A glutamate sits on the exposed face of a helix in the target, a DUF6894 domain-containing protein from Microvirga. Beside it, small hydrophobic side chains from the helix meet larger ones from nearby strands and loops. The binder is a nanobody that covers this site with its three binding loops, CDR1, CDR2 and CDR3.

Target sequence: MPRFYFDVRDGAKFMPDDAGVELDSLEAAQRVAAEAAAEAAAKIGQDCLLQDDAQDVRVEVRNEHRQRVLTVTVSLEIHRVEPPPCA

Starting nanobody: EVQLQASGGGLVQAGGSLRLSCAASGSISSLYIMAWYRQSPGKERELVAKSFYGATSYADSVKGRFTISNDAAKNTVDLQMNSLKPEDTAVYYCNAHNPFLSMLGDDDGNVWGQGTQVTVSS

Modelled complex:
Amino acid sequence: MPRFYFDVRDGAKFMPDDAGVELDSLEAAQRVAAEAAAEAAAKIGQDCLLQDDAQDVRVEVRNEHRQRVLTVTVSLEIHRVEPPPCA
Amino acid sequence: EVQLQASGGGLVQAGGSLRLSCAASGSISSLYIMAWYRQSPGKERELVAKSFYGATSYADSVKGRFTISNDAAKNTVDLQMNSLKPEDTAVYYCNAHNPFLSMLGDDDGNVWGQGTQVTVSS
Repeated sequence: MPRFYFDVRDGAKFMPDDAGVELDSLEAAQRVAAEAAAEAAAKIGQDCLLQDDAQDVRVEVRNEHRQRVLTVTVSLEIHRVEPPPCA
Repeated sequence: EVQLQASGGGLVQAGGSLRLSCAASGSISSLYIMAWYRQSPGKERELVAKSFYGATSYADSVKGRFTISNDAAKNTVDLQMNSLKPEDTAVYYCNAHNPFLSMLGDDDGNVWGQGTQVTVSS
């Protein structure tokens, strides 16, 4: 069963996956990576960890040969708007 | 907060069967690696079986005798133990590990249940 490695990048932090997990296919690895990126992004939003007006959470998947095969990115952005002109 | 409660241990004769159950409270997503470990006196805790995203693996000593399964409706992970041997006597622990939450420093990233004793007599 192939092993995949799921590195997480959270703004300036990079958290490499040294252990990896065994999955049946690259398609399964893609689904895991998508769920992981979404979960990490939700955690950042819940804990108010957004440092700037924008932050990317990225899960980078490596195959059993440690070669990068796909990346999932979830972007969090704050766009402050000016108040509308007074009427 | 995630908490785990293991149950189903007991005394059984060699050749018998037991089913261990690990009930989870709190949010357990599909990203958790669910596992059973065991520890005999004087030995290190060893992995028995794990399940992640439909994939399962087993220690060589239990292959063909033990089966790990998830029950999403009951929010449990079970270990069916057949053809038990005296060597299977141990305290069995369930574990839920979400490596992504662990990388983020979340306390829910790696959770252990209390052990349940399994004793197999000759």

Every structure and binding effect described here comes from computation, and none has been measured. Residues are numbered sequentially along each chain, without an antibody numbering scheme.

The glutamate is the target's E39. All mutations are in the nanobody, and each candidate is built on and compared with the template, meaning the best design so far.

## Candidate 1: N98H

What is the predicted verdict on N98H: tighter, looser or the same binding?

Result: Looser. In CDR3, N98 hydrogen-bonds to the target's E39, and histidine keeps that bond. The binder's L101, however, loses its contact with E39. The bulkier ring may crowd the loop around the glutamate. The starting design remains the template.

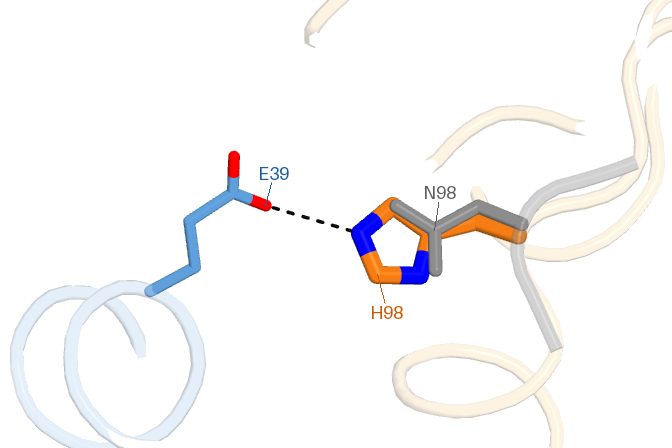
N98H beside the target's E39, with the old side chain in gray, the new one in orange and target residues in blue. Dashes in these pictures mark polar contacts in a single prediction; the text counts only contacts that most of the models share.

## Candidate 2: L104I

Is L104I worth synthesizing if the goal is tighter binding?

Result: No, it is predicted to bind worse. L104 in CDR3 rests against the target's M15, A40 and K43, and isoleucine no longer reaches M15. The binder's S30 gains a hydrogen bond to target E35, but its Y53 and A55 lose target R31 and M1, respectively. Branching closer to the backbone may alter how the whole nanobody sits.

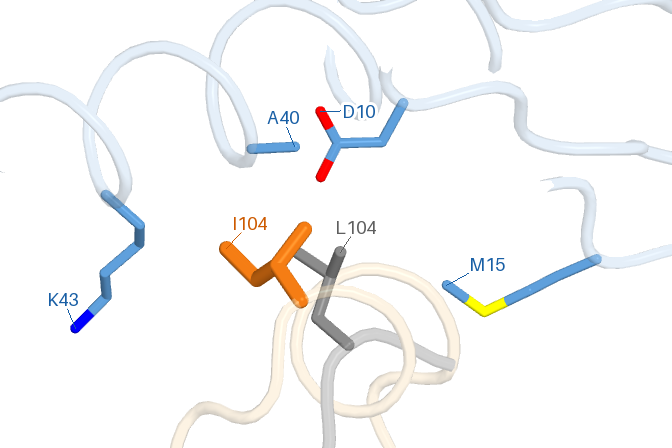
L104I with the target's D10, M15, A40 and K43.

## Candidate 3: S30N and F100H

Does predicted binding survive S30N and F100H intact?

Result: No, it weakens greatly, and the complex cannot be modelled reliably. S30 in CDR1 only grazes the target's E35, whereas F100 in CDR3 nestles against the target's hydrophobic F6, V32 and A36. A polar histidine plausibly suits that patch poorly, though the two mutations cannot be separated here.

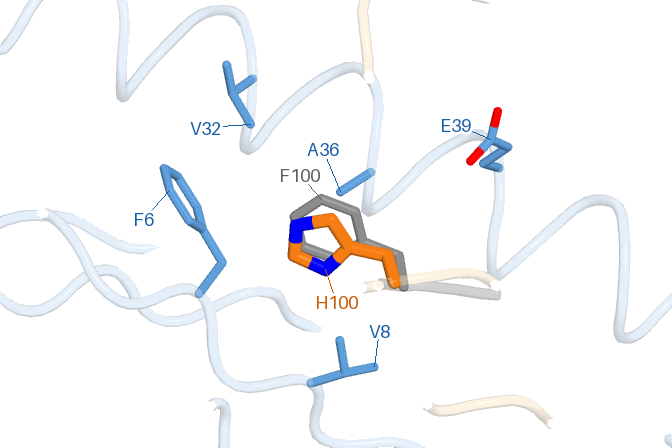
F100H with the target's F6, V8, V32, A36 and E39.

## Candidate 4: L31Y and A55M

With L31Y and A55M, is binding expected to be tighter, looser or the same?

Result: Much looser, with no dependable binding position. L31 in CDR1 lies along the target helix at V32, E35, A36 and E39, and A55 in CDR2 touches the target's M1. Both replacements are larger, so either might obstruct a close fit.

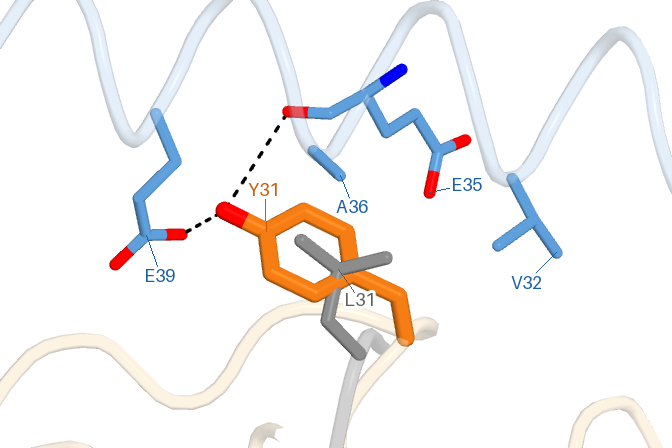
L31Y with the target's V32, E35, A36 and E39.

## Candidate 5: F52N and F100V

Would F52N with F100V be worth making for a tighter binder?

Result: No, predicted binding is far worse, and the nanobody's placement is uncertain. F52 in CDR2 covers the target's V21, L23 and V32, next to the patch under the binder's F100. Exchanging these rings for a polar amide and a short valine probably leaves much of that hydrophobic surface uncovered.

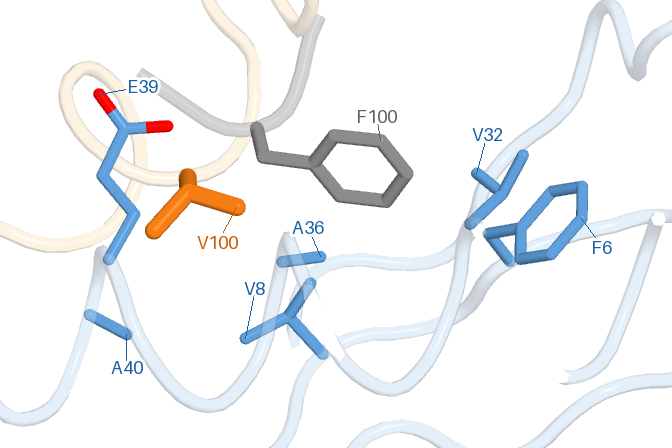
F100V with the target's F6, V8, V32, A36, E39 and A40.

## Candidate 6: P99M and D107P

Does binding hold up in the model after P99M and D107P?

Result: Yes, and it improves. Neither original CDR3 residue makes a lasting contact with the target. M99 now reaches the target's F6 and D17, while P107 stays clear and the binder's L104 loses target M15. Methionine's long, flexible chain may extend the hydrophobic interface, but moving a proline could also reshape the loop. Both mutations enter the template.

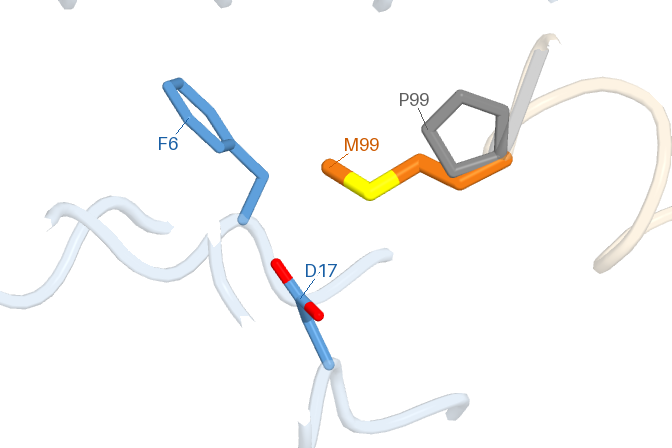
P99M with the target's F6 and D17.

## Candidate 7: L31V and A55F

Tighter, looser or the same: what is predicted for L31V with A55F?

Result: Much looser. Valine at 31 keeps the target's V32, E35 and A36 but falls short of E39. F55 adds the target's L23 and D24 to the existing M1 contact, and the binder's D106 comes near target D47, another negative charge. The shorter side chain, the bulky ring or the repulsion could each contribute.

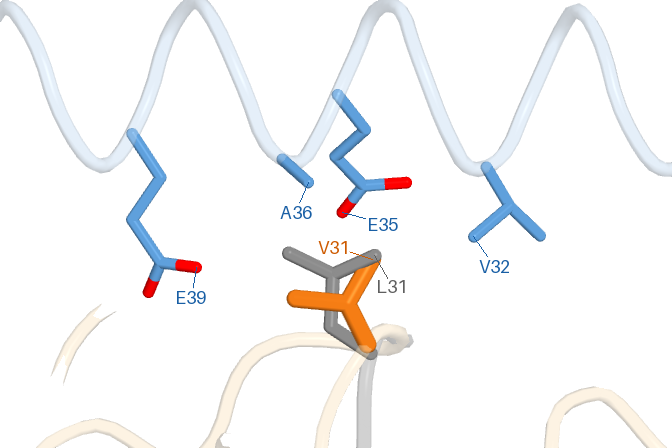
L31V with the target's V32, E35, A36 and E39.

## Candidate 8: F100N

Does F100N merit synthesis if tighter binding is the aim?

Result: No, it is expected to bind far worse. In this template, F100 contacts the target's F6, V8, V32 and A36. Asparagine gives up F6, V8 and V32, lies against A36 and A40, and hydrogen-bonds to E39 and the A36 backbone.

The binder's L31, A55 and M103 also lose contacts, and its K50 approaches the target's similarly charged R3. This single mutation suggests that new hydrogen bonds cannot replace the ring's hydrophobic fit.

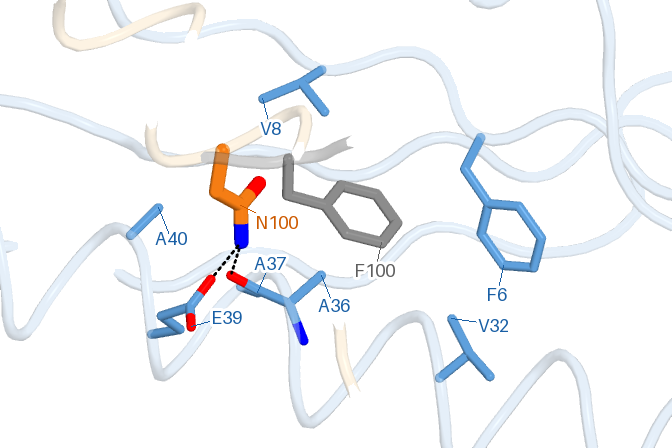
F100N with the target's F6, V8, V32, A36, E39 and A40.

## Candidate 9: N98K and L104V

Does modelled binding come through N98K and L104V intact?

Result: No, it weakens sharply, and no trustworthy complex emerges. Lysine could in principle pair with the target's E39, but it is much longer than the asparagine bonded there. Valine shortens the side chain lying on the target's A40 and K43. Either mutation could disturb CDR3.

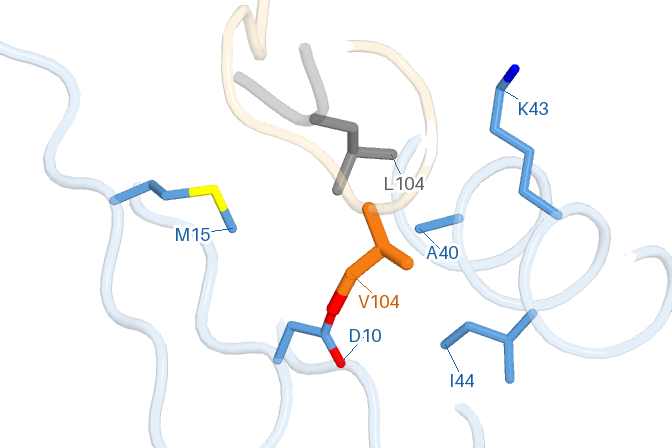
L104V with the target's D10, M15, A40, K43 and I44.

## Candidate 10: G54D

What is the computed verdict on G54D: tighter, looser or the same?

Result: About the same. G54 in CDR2 just brushes the target's D24. Aspartate forms a salt bridge with target R31 but also sits against the negative D24, so attraction and repulsion may cancel. The binder's L104 regains target M15. The template keeps its glycine.

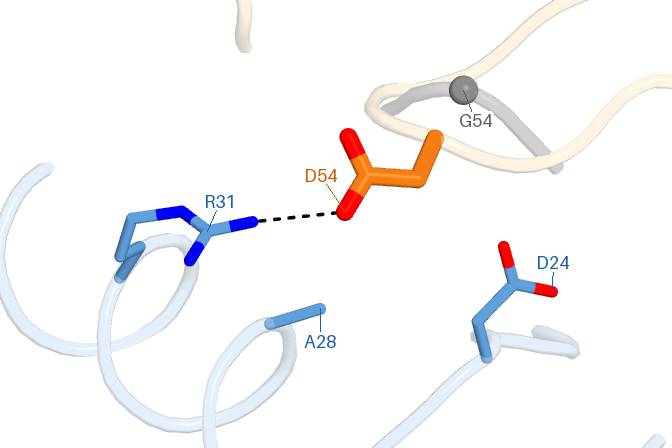
G54D with the target's D24, A28 and R31.

## Candidate 11: Y53M and N98H

If the goal is tighter binding, is Y53M with N98H worth synthesizing?

Result: No, predicted binding is far weaker, and the binding geometry is unresolved. Y53 in CDR2 leans on the target's R31 and V32 and hydrogen-bonds to E35. Methionine has neither its ring nor its hydroxyl. N98H, beside target E39, is already unfavorable alone in candidate 1, so both may contribute.

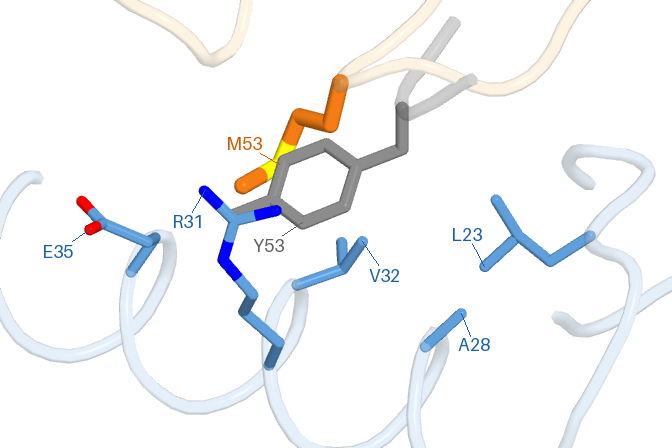
Y53M with the target's L23, A28, R31, V32 and E35.

## Candidate 12: S30T and M99V

Is binding predicted to survive S30T and M99V?

Result: No, it weakens greatly. T30 turns a glancing contact with the target's E35 into a hydrogen bond. V99, however, loses methionine's hold on the target's F6 and D17, and the binder's F100 slips off target V8. The lost packing plausibly outweighs the new bond, although neither mutation is tested alone.

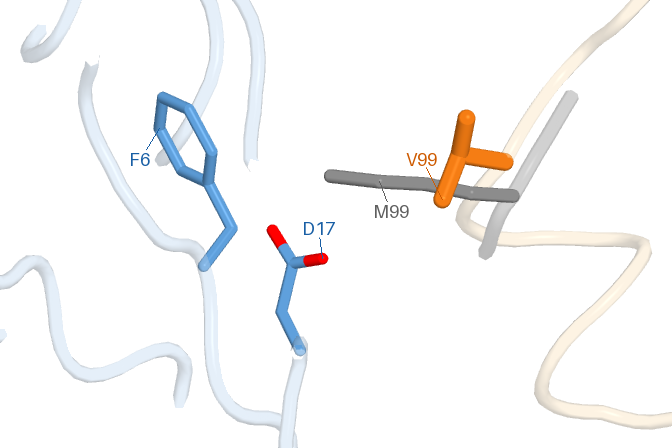
M99V with the target's F6 and D17.

## Candidate 13: Y53S and F100Y

Should Y53S with F100Y give tighter, looser or the same predicted binding?

Result: Much looser, with no convincing fit to the target. Serine is probably too short to reproduce tyrosine's contacts with the target's R31, V32 and E35. Y100 keeps an aromatic ring but brings a hydroxyl to the hydrophobic patch around target F6 and V8. Either could be costly.

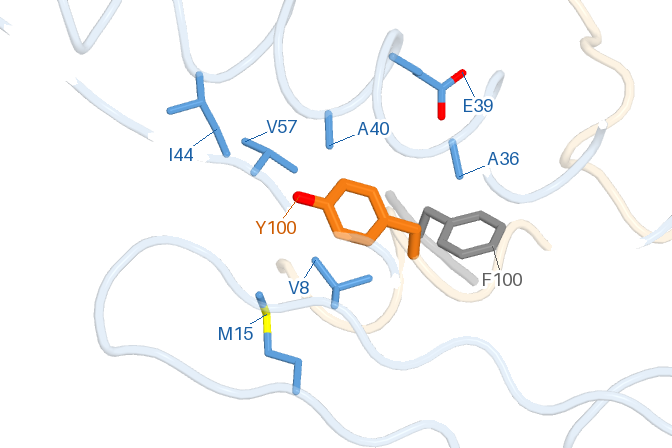
F100Y, laid onto the template's pose, with the target's V8, M15, A36, E39, A40, I44 and V57.

## Candidate 14: A55V

Is A55V worth making in pursuit of tighter binding?

Result: Yes, likely worth it, as predicted binding improves. Valine keeps the target's M1 and adds L23, which the binder's Y53 now touches too. A modest increase in hydrophobic bulk seems to fill this edge of the site. The larger methionine and phenylalanine appear only alongside L31 mutations, so their own effects remain unknown. A55V joins the template.

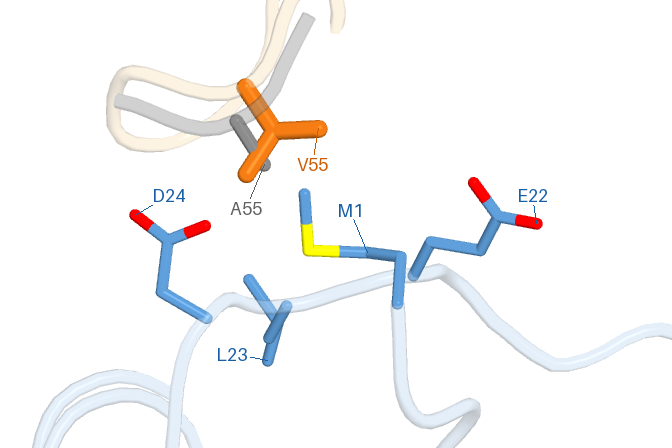
A55V with the target's M1, E22, L23 and D24.

## Candidate 15: S29N and S30N

Does computed binding stay intact with S29N and S30N?

Result: Yes, and it improves. In CDR1, N29 hydrogen-bonds to the target's E39 as serine does, and N30 still only grazes target E35. These unchanged contacts do not explain the gain. Both mutations join the template, and the presence of S30N suggests that F100H is the main liability in candidate 3.

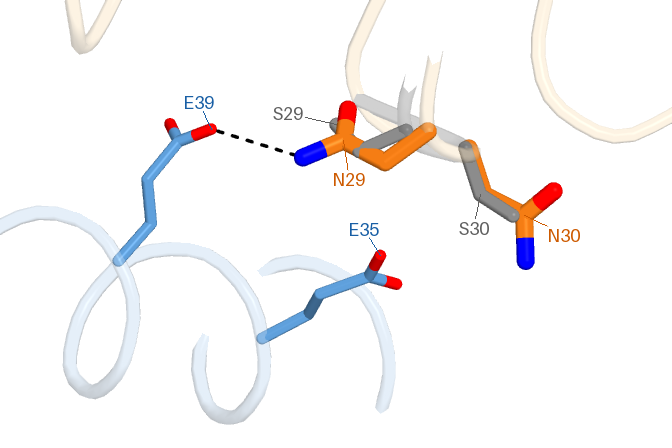
S29N and S30N with the target's E35 and E39.

## Candidate 16: F52V and F100Y

What verdict does the model give F52V with F100Y: tighter, looser or the same?

Result: Much looser, and the nanobody cannot be placed with confidence. Valine offers less surface to the target's V21, L23 and V32, while tyrosine again adds a polar tip near target F6 and V8. Since F100Y never appears alone, its share of the loss is uncertain.

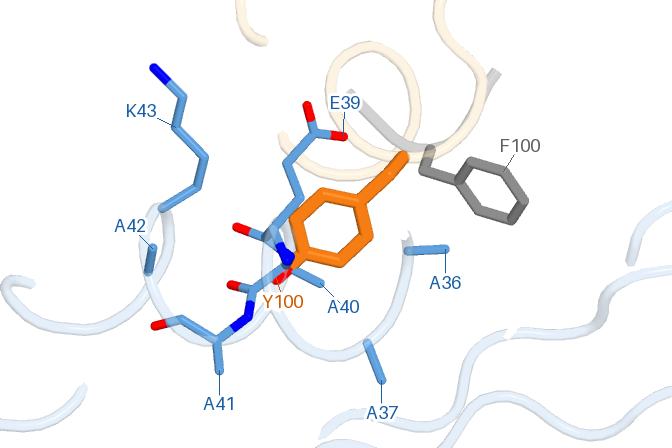
F100Y, superimposed on the template's pose, with the target's helix from A36 to K43.

## Candidate 17: F52I

Would F52I be worth synthesizing to tighten binding?

Result: No, it is predicted to bind far worse. Phenylalanine spans the target's V21, L23 and V32, whereas isoleucine only skims V21. The binder's V55 also loses target L23. Hydrophobicity alone appears insufficient, and the ring's breadth and reach probably matter. That reading also fits the candidates carrying asparagine or valine here.

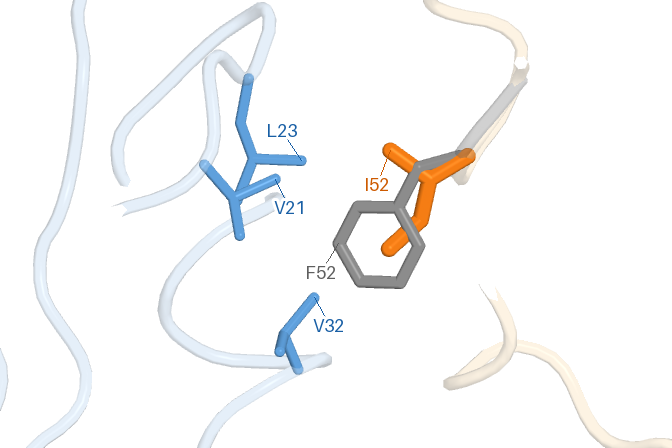
F52I with the target's V21, L23 and V32.

## Candidate 18: L31P and L101R

Does predicted binding withstand L31P and L101R?

Result: No, it weakens greatly. Of leucine's contacts along the target helix, P31 keeps only A36. In CDR3, L101 lies against the target's E39 and K43, while arginine forms a salt bridge with E39 and leaves K43.

The binder's L104 picks up target D10, but its N29 loses the bond to E39 and its Y53 loses target L23. Proline may distort CDR1, and arginine may compete for the glutamate.

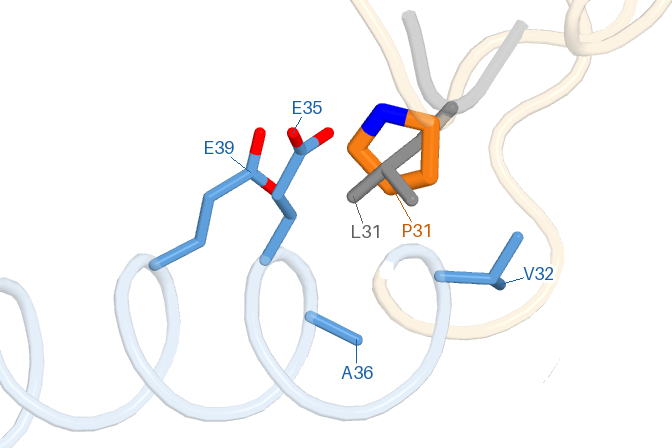
L31P with the target's V32, E35, A36 and E39.

## Candidate 19: L31G and F100L

For L31G with F100L, is the prediction tighter, looser or the same?

Result: Much looser, with no reliable bound arrangement. Glycine removes the side chain lying along the target helix, and leucine replaces the ring set among the target's F6, V8, V32 and A36. Together they probably thin out the center of the interface, though their separate costs are unknown.

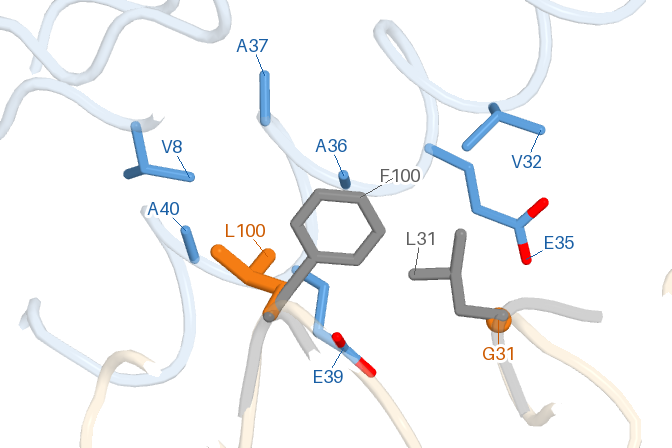
F100L and L31G, laid onto the template's pose, with the target's V8, V32, E35, A36, E39 and A40.

## The final design

Candidate 15 is the best design overall. It carries S29N, S30N, A55V, P99M and D107P, has a confidently modelled interface, and is predicted to bind far better than the starting nanobody.

Final sequence: EVQLQASGGGLVQAGGSLRLSCAASGSINNLYIMAWYRQSPGKERELVAKSFYGVTSYADSVKGRFTISNDAAKNTVDLQMNSLKPEDTAVYYCNAHNMFLSMLGDPDGNVWGQGTQVTVSS

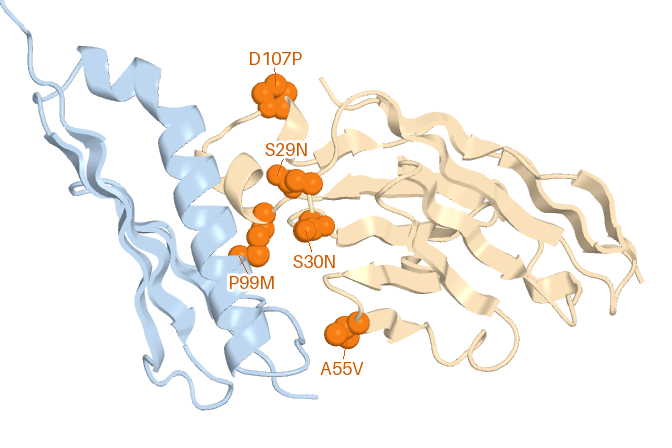
The final complex, with the target in pale blue, the binder in pale orange and side chains that differ from the start as orange spheres.

## What this target wants

The predictions favor a closely fitted hydrophobic center. The binder's F100 covers the target's F6, V8, V32 and A36, and its F52 covers target V21, L23 and V32. Single mutations support phenylalanine at both positions. Leucine at 31 and tyrosine at 53 also look worth keeping against the target helix, though that evidence comes only from paired mutations.

Around this center, the predictions favor valine at binder position 55, against target M1 and L23, and leucine at 104, against target M15 and A40. Methionine at 99, introduced together with P107, supplies the reach to target F6 and D17.

At the polar rim, the favored design offers neutral hydrogen-bond donors, N29 and N98, to the target's E39 and the Y53 hydroxyl to target E35. The binder's D106 pairs with target K43.

The predictions argue against shrinking the central side chains, making them polar, or putting larger residues at 98. Above all, they discourage trading hydrophobic fit for an extra hydrogen bond or salt bridge.